# Fitting a Nanobody to a Strand and Its Neighbouring Helices

How can a binder cover greasy side chains without stranding the polar groups among them? This site on an ABM domain-containing protein from Pseudomonadota mixes leucines with acids and amides, beside a largely hydrophobic strand.

Target sequence: MLLLLAQLQAKTAARGEVKTILERLVASTQDEAGNIFYAVHQQQDQPDNFMVYELYRDQAACDVHLQSEPVTAALQGMEALLENPPVITFCDTLAHTSMKA

Starting nanobody: EVQLVESGGGLVQPGGSLRLSCAASGFTFSNLYMSWVRQAPGKGLEWIGRIKSSGSTNYNPSLKSLVTISRDNSKNTLYLQMNSLRAEDTATYYCAKSLFYIPNNPDNPEYFAYWGQGTTVTVSS

Computed backbone of the complex, before any changes:
Amino acid sequence: MLLLLAQLQAKTAARGEVKTILERLVASTQDEAGNIFYAVHQQQDQPDNFMVYELYRDQAACDVHLQSEPVTAALQGMEALLENPPVITFCDTLAHTSMKA
Amino acid sequence: EVQLVESGGGLVQPGGSLRLSCAASGFTFSNLYMSWVRQAPGKGLEWIGRIKSSGSTNYNPSLKSLVTISRDNSKNTLYLQMNSLRAEDTATYYCAKSLFYIPNNPDNPEYFAYWGQGTTVTVSS
Repeated sequence: MLLLLAQLQAKTAARGEVKTILERLVASTQDEAGNIFYAVHQQQDQPDNFMVYELYRDQAACDVHLQSEPVTAALQGMEALLENPPVITFCDTLAHTSMKA
Repeated sequence: EVQLVESGGGLVQPGGSLRLSCAASGFTFSNLYMSWVRQAPGKGLEWIGRIKSSGSTNYNPSLKSLVTISRDNSKNTLYLQMNSLRAEDTATYYCAKSLFYIPNNPDNPEYFAYWGQGTTVTVSS
């Protein structure tokens, strides 16, 4: 099981647009068989900062997501809305609780 | 529409020099790294280097003495200057663009989203 942690810094004027785009990615990602969990977070003390917590079965499933049209279109649409490109970190999952609803 | 078009490839003698160009359009050129990658016949992709809009560069250490990457933001054009070319530098040369940054592996060509069609360089007597 693989974690993808994405960190995005929106331009302040574009924060609402970035939020909307990320929320739409949740909907499109629900149809991906290789995705285990996908959650969009906004940093409480720095609301221009978003974090996306993504769990995949393996690296191949994660790569399918990253290369998918919904993701590439969203990233292209956000280029002018972000201060910097999104920062992506991959982690091996060592332990987790049971997934609760 | 994102387009990347390489040019300037051709036949060059060992010890020669060549400058490749990459014309870019359809995106905000200033927000992302642009990269050069090459593929020798029958080999895998080899990252050459990257450049930011500021002109700041990073190179593959094994190629650093042979190449210089530059850009002209007014023309949305990326350049690869190659010097002292050897037969092993025979390859197809691509420019490429990513949509995100991976701090521990920023130059993995698997994650580059856009690629040109490539320009072929042949180093031969």

All structures and binding effects here are computed predictions, not experimental findings. Numbering is sequential along each chain and follows no antibody scheme. Mutations are always in the binder, and each variant is compared with the reference, the best design so far.

## Round 1

Problem: Is a variant with leucine 99 to glycine and proline 103 to lysine predicted to outperform the starting reference?

Solution: No, it underperforms. In the binder's CDR3 loop, Leu99 rests against target Thr72 and Leu75, and Pro103 against target Val87. The variant cannot be placed reliably. Lost leucine packing may contribute, but neither mutation is isolated.

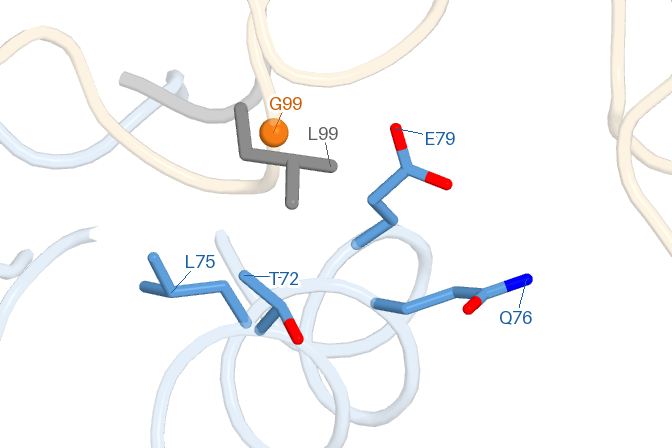
Leucine 99 to glycine, overlaid on the reference pose, with the old side chain gray, the new residue orange and target Thr72, Leu75, Gln76 and Glu79 blue. Only one of the repeated predictions is pictured each time, with dashes for its possible hydrogen bonds; the text counts only contacts that most of the models share.

## Round 2

Problem: Describe the change in predicted affinity from leucine 99 to phenylalanine with tyrosine 111 to tryptophan.

Solution: Predicted affinity falls. Binder Tyr111 hydrogen-bonds to target Gln59 and Asp63 and lies against Asp63, Leu66 and Phe90. Both replacements are bulkier and might crowd the helices, but no dependable structure emerges to show this.

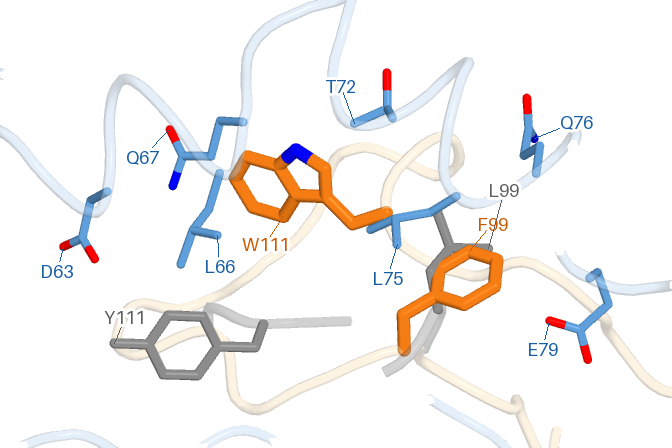
Leucine 99 to phenylalanine and tyrosine 111 to tryptophan, with target Asp63, Leu66, Thr72 and Leu75.

## Round 3

Problem: Say what isoleucine 102 to valine does to the modelled interaction.

Solution: Nothing notable; it holds, and the reference stays. Valine, one carbon smaller, keeps isoleucine's hydrophobic contacts with target Ile88 and Phe90. Binder Tyr111 loses both hydrogen bonds and its Asp63 packing, suggesting these contribute little.

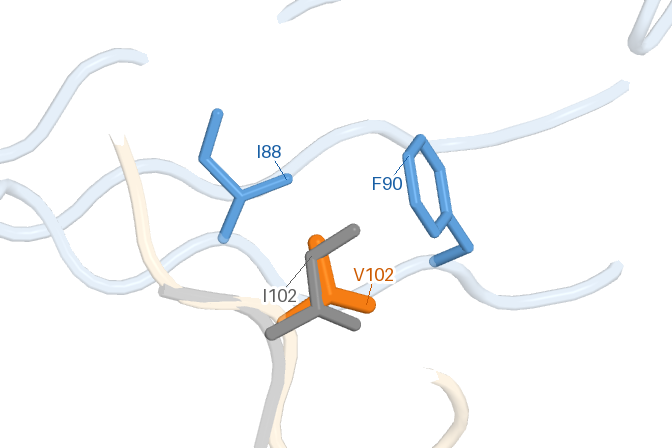
Isoleucine 102 to valine, with target Ile88 and Phe90.

## Round 4

Problem: How does tyrosine 101 to glycine stack up against the reference on predicted binding?

Solution: Behind it. Binder Tyr101 forms backbone-to-backbone hydrogen bonds with target Pro86 and Ile88, while the variant's placement is uncertain. Glycine could form the same bonds, but its flexibility may make them costlier to hold.

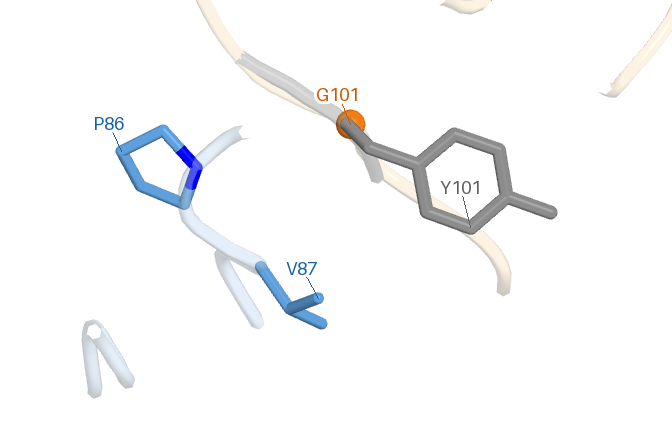
Tyrosine 101 to glycine, with target Pro86 and Val87.

## Round 5

Problem: Describe how the phenylalanine 100 to glycine variant binds compared with the reference.

Solution: It is predicted to bind far more weakly. Binder Phe100 nestles among target Leu66, Leu75, Pro86 and Ile88. Removing the ring presumably leaves this hydrophobic patch uncovered, and no convincing bound arrangement appears.

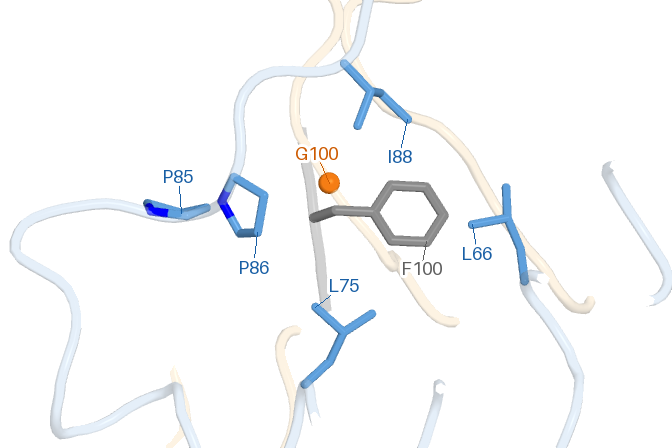
Phenylalanine 100 to glycine, with target Leu66, Leu75, Pro86 and Ile88.

## Round 6

Problem: Can I make leucine 32 to asparagine without expecting to lose binding?

Solution: Yes, predicted binding improves. In CDR1, Leu32 presses on target Glu79 and Pro85, whereas Asn32 only grazes Glu79. Binder Tyr33 gains contact with target Pro85, and binder Tyr101 with target Val87. An amide may suit the nearby acid better and let these neighbours settle. Asn32 is carried forward.

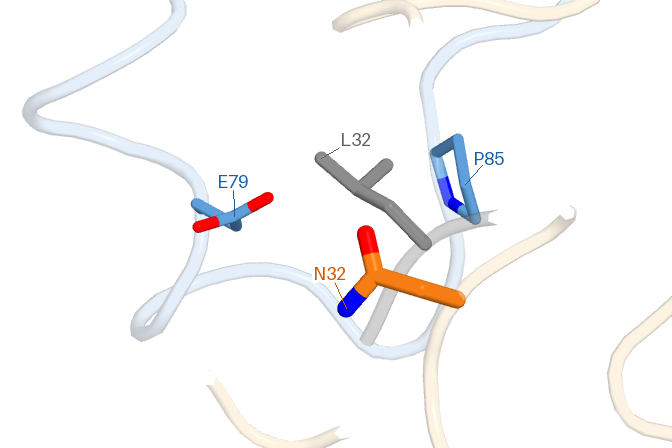
Leucine 32 to asparagine, with target Glu79 and Pro85.

## Round 7

Problem: Does tyrosine 101 to tryptophan with tyrosine 111 to valine outperform the reference in predicted binding?

Solution: No, it underperforms by a wide margin. Binder Tyr101 runs along target Pro86 to Ile88, and Tyr111 spans target Gln59, Asp63, Leu66 and Phe90. Tryptophan may be too bulky or valine too short; the variant's contacts are unresolved, and either could be responsible.

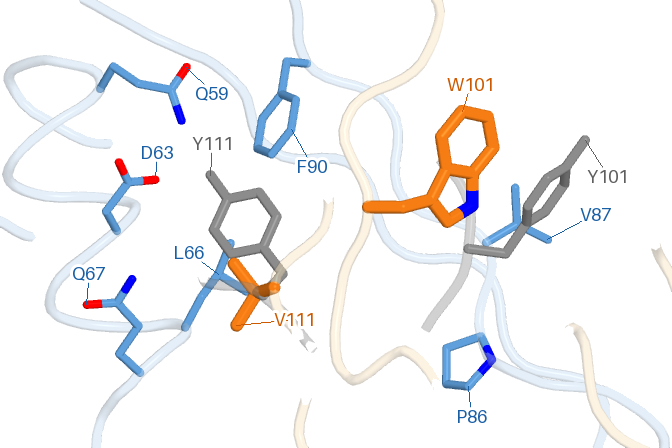
Tyrosine 101 to tryptophan and tyrosine 111 to valine, overlaid on the reference pose, with target Asp63, Leu66, Val87 and Phe90.

## Round 8

Problem: How does predicted affinity change with phenylalanine 100 to valine?

Solution: It falls. Valine retains the ring's contacts with target Leu75, Pro86 and Ile88 but loses Leu66. It probably covers too little of the hydrophobic patch.

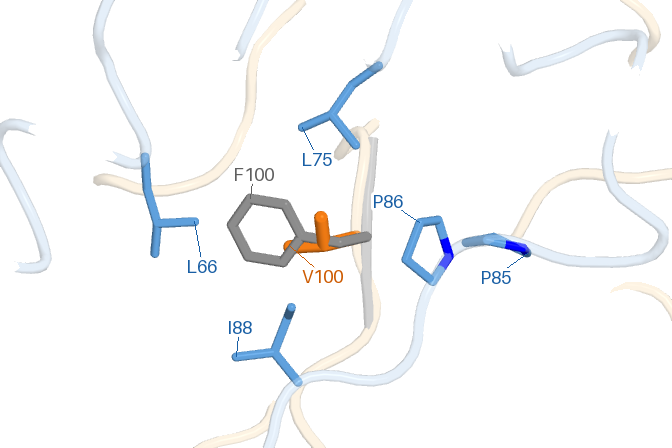
Phenylalanine 100 to valine, with target Leu66, Leu75, Pro86 and Ile88.

## Round 9

Problem: With binder Asn32 in place, what does phenylalanine 100 to glycine do to the interaction?

Solution: It greatly loosens the predicted interaction again. No side chain remains to meet target Leu66, Leu75, Pro86 and Ile88, and the binder finds no clear seat. Asn32 apparently cannot compensate.

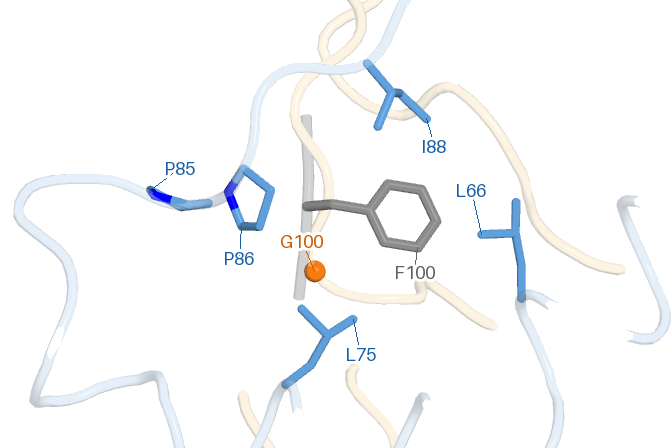
Phenylalanine 100 to glycine, with target Leu66, Leu75, Pro86 and Ile88.

## Round 10

Problem: Where does tyrosine 111 to glutamine stand against the reference on predicted binding?

Solution: Far behind it. Glutamine could in principle hydrogen-bond to target Gln59 or Asp63, but offers less nonpolar surface to Leu66 and Phe90. Lost packing is a plausible cause, though there is no trustworthy complex to inspect.

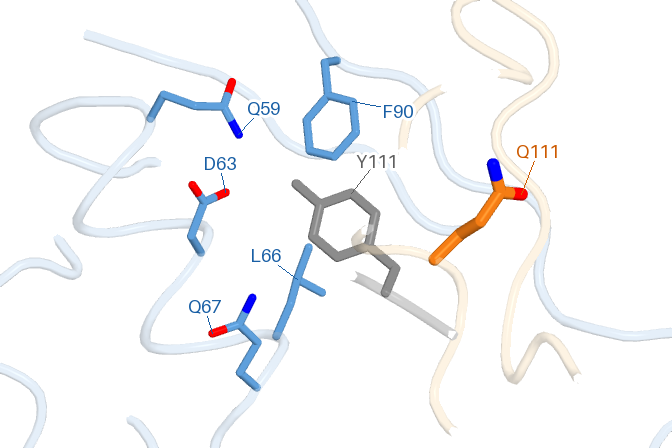
Tyrosine 111 to glutamine, with target Gln59, Asp63, Leu66 and Phe90.

## Round 11

Problem: Compared with the reference, how does a variant with asparagine 31 to phenylalanine and phenylalanine 100 to serine bind?

Solution: Far more weakly, by prediction. Binder Asn31 only skims target Glu79 and Leu82 through Pro85, while Phe100 covers the hydrophobic patch. The new contacts are uncertain. Small, polar serine could explain the loss, given the glycine results, but Phe31 may contribute.

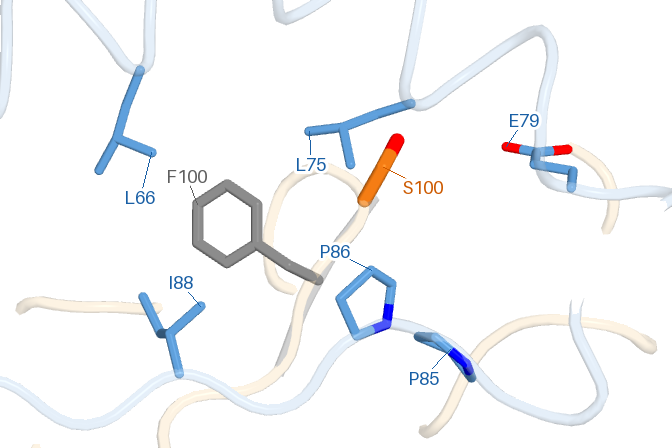
Phenylalanine 100 to serine, with target Leu66, Leu75, Pro86 and Ile88.

## Round 12

Problem: Can I make phenylalanine 100 to leucine and expect to keep binding?

Solution: No, predicted binding drops sharply. The ring's fit among target Leu66, Leu75, Pro86 and Ile88 gives way to an ill-defined complex, suggesting that hydrophobicity alone is insufficient. The contacts do not explain why leucine fares worse than valine.

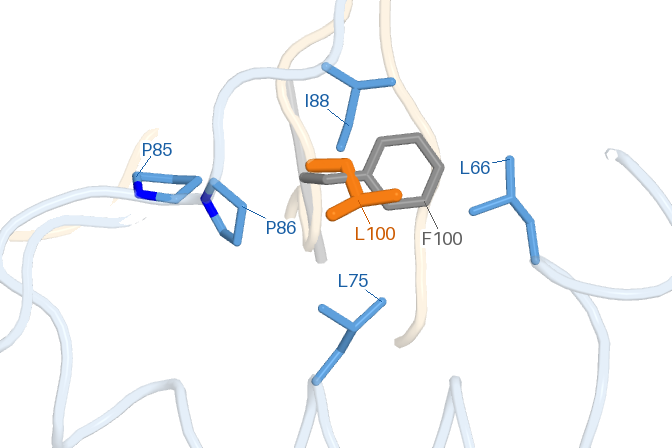
Phenylalanine 100 to leucine, with target Leu66, Leu75, Pro86 and Ile88.

## Round 13

Problem: Is asparagine 31 to aspartate with tyrosine 33 to glutamate predicted to outperform the reference?

Solution: No, it underperforms. Binder Asn31 brushes the target loop and Tyr33 leans on target Pro85, but neither replacement keeps a lasting contact. Repulsion from target Glu79 and Glu83, lost ring packing, or both may be responsible.

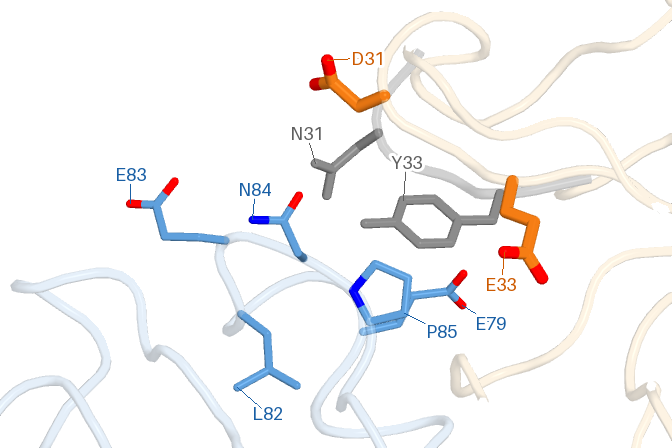
Asparagine 31 to aspartate and tyrosine 33 to glutamate, with target Glu79, Glu83 and Pro85.

## Round 14

Problem: Describe the change in predicted affinity from proline 103 to glutamate.

Solution: Predicted affinity rises. Glu103 keeps proline's contact with target Val87 and adds a backbone-to-backbone hydrogen bond with Ile88. Binder Asn104 now meets target Thr89 and hydrogen-bonds to the Phe90 backbone. Proline lacks a backbone NH, so the gain probably reflects longer strand pairing more than charge. Glu103 joins Asn32 in the reference.

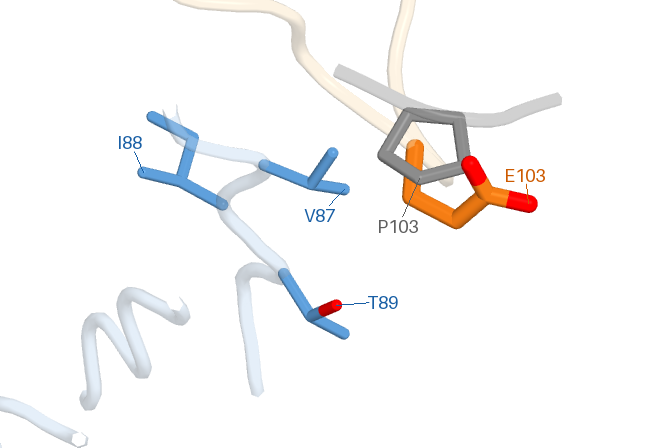
Proline 103 to glutamate, with target Val87, Ile88 and Thr89.

## Round 15

Problem: Say what asparagine 105 to aspartate does to the interaction.

Solution: It loosens the modelled interaction. Binder Asn105 sits against target Phe90, which Asp105 hardly reaches. A carboxylate is harder to strip of water than an amide, which may disfavor it beside this ring.

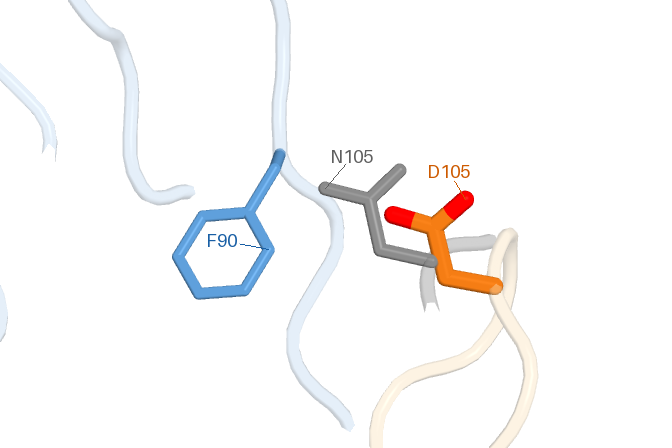
Asparagine 105 to aspartate, with target Phe90.

## Round 16

Problem: How does glutamate 110 to arginine stack up on predicted binding?

Solution: Roughly level, so the reference keeps Glu110. That glutamate has only glancing contact with target Gln67, whereas arginine forms a salt bridge with Asp63. The cost of desolvating and ordering the pair may cancel its attraction.

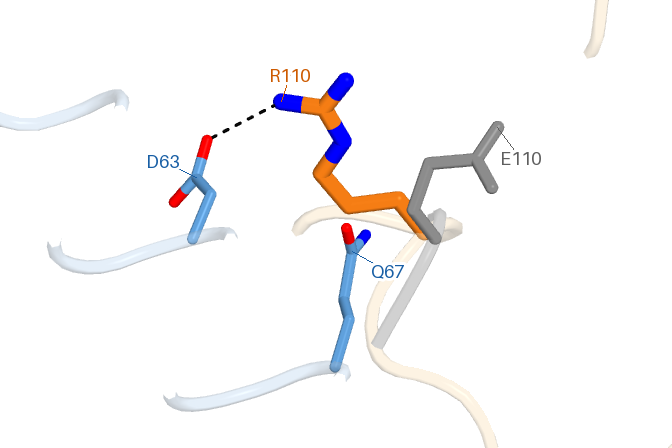
Glutamate 110 to arginine, with target Asp63 and Gln67.

## Round 17

Problem: Describe how the phenylalanine 100 to tyrosine variant binds compared with the reference.

Solution: It is predicted to bind about as well, and Phe100 stays. Tyrosine keeps target Leu75, Pro86 and Ile88, although both it and binder Tyr111 lose contact with Leu66. Since valine also loses Leu66 and fares worse, the aromatic ring seems more important than that one contact.

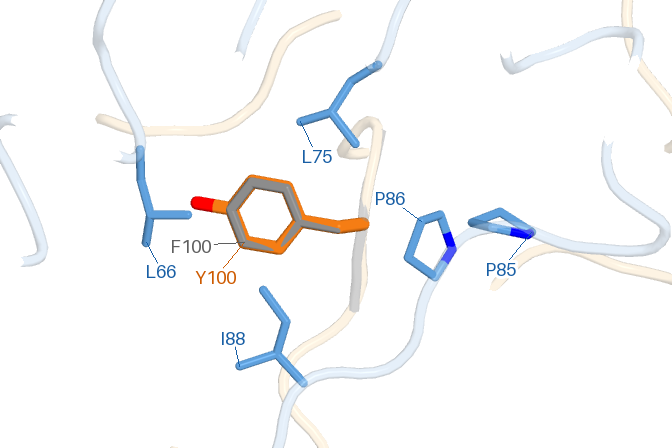
Phenylalanine 100 to tyrosine, with target Leu66, Leu75, Pro86 and Ile88.

## Round 18

Problem: Can I combine tyrosine 101 to aspartate with tyrosine 111 to leucine without expecting to lose binding?

Solution: Yes, predicted binding improves, and both are kept. Asp101 preserves tyrosine's current packing on target Pro85 and its backbone bonds with Pro86 and Ile88. Binder Tyr111 by now contacts target Leu66 and Gln67 and hydrogen-bonds to Asp63; Leu111 keeps only the packing. Neither ring appears essential, but the contacts do not explain the gain, and neither mutation can take sole credit.

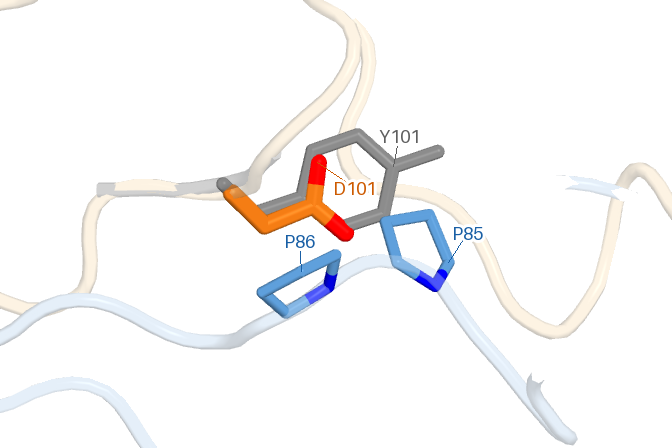
Tyrosine 101 to aspartate, with target Pro85 and Pro86.

## What this target wants

The best design carries Asn32, Asp101, Glu103 and Leu111. It ranks far above the start in predicted binding, and its interface is modelled with moderate confidence.

Final nanobody: EVQLVESGGGLVQPGGSLRLSCAASGFTFSNNYMSWVRQAPGKGLEWIGRIKSSGSTNYNPSLKSLVTISRDNSKNTLYLQMNSLRAEDTATYYCAKSLFDIENNPDNPELFAYWGQGTTVTVSS

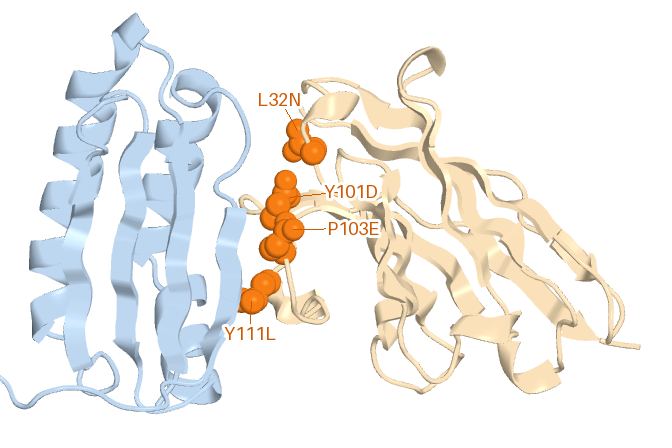
The final complex, with the target pale blue, the binder pale orange and side chains that differ from the start as orange spheres.

The predictions favor an interface carried by CDR3, with an aromatic ring at binder position 100 against target Leu66, Leu75, Pro86 and Ile88. Leucines flank it in the best design: Leu99 on target Leu75, Gln76 and Glu79, and Leu111 on Leu66 and Gln67, where nonpolar reach seems to matter more than hydrogen bonding.

They also favor hydrogen bonds from binder positions 101, 103 and 104 to the target backbone between Pro86 and Phe90, helped by a free backbone NH at 103. Beside target Phe90, isoleucine or valine serves at 102, and neutral asparagine at 105. At the rim, the favored design has amides in CDR1, with Asn31 bonding to the target Glu83 backbone and Asn32 resting on Pro85, while binder Tyr114 hydrogen-bonds to target Glu79.

The predictions argue against nonaromatic residues at binder position 100, glycine at 101, proline at 103, aspartate at 105, glutamine at 111, and paired acids at 31 and 33.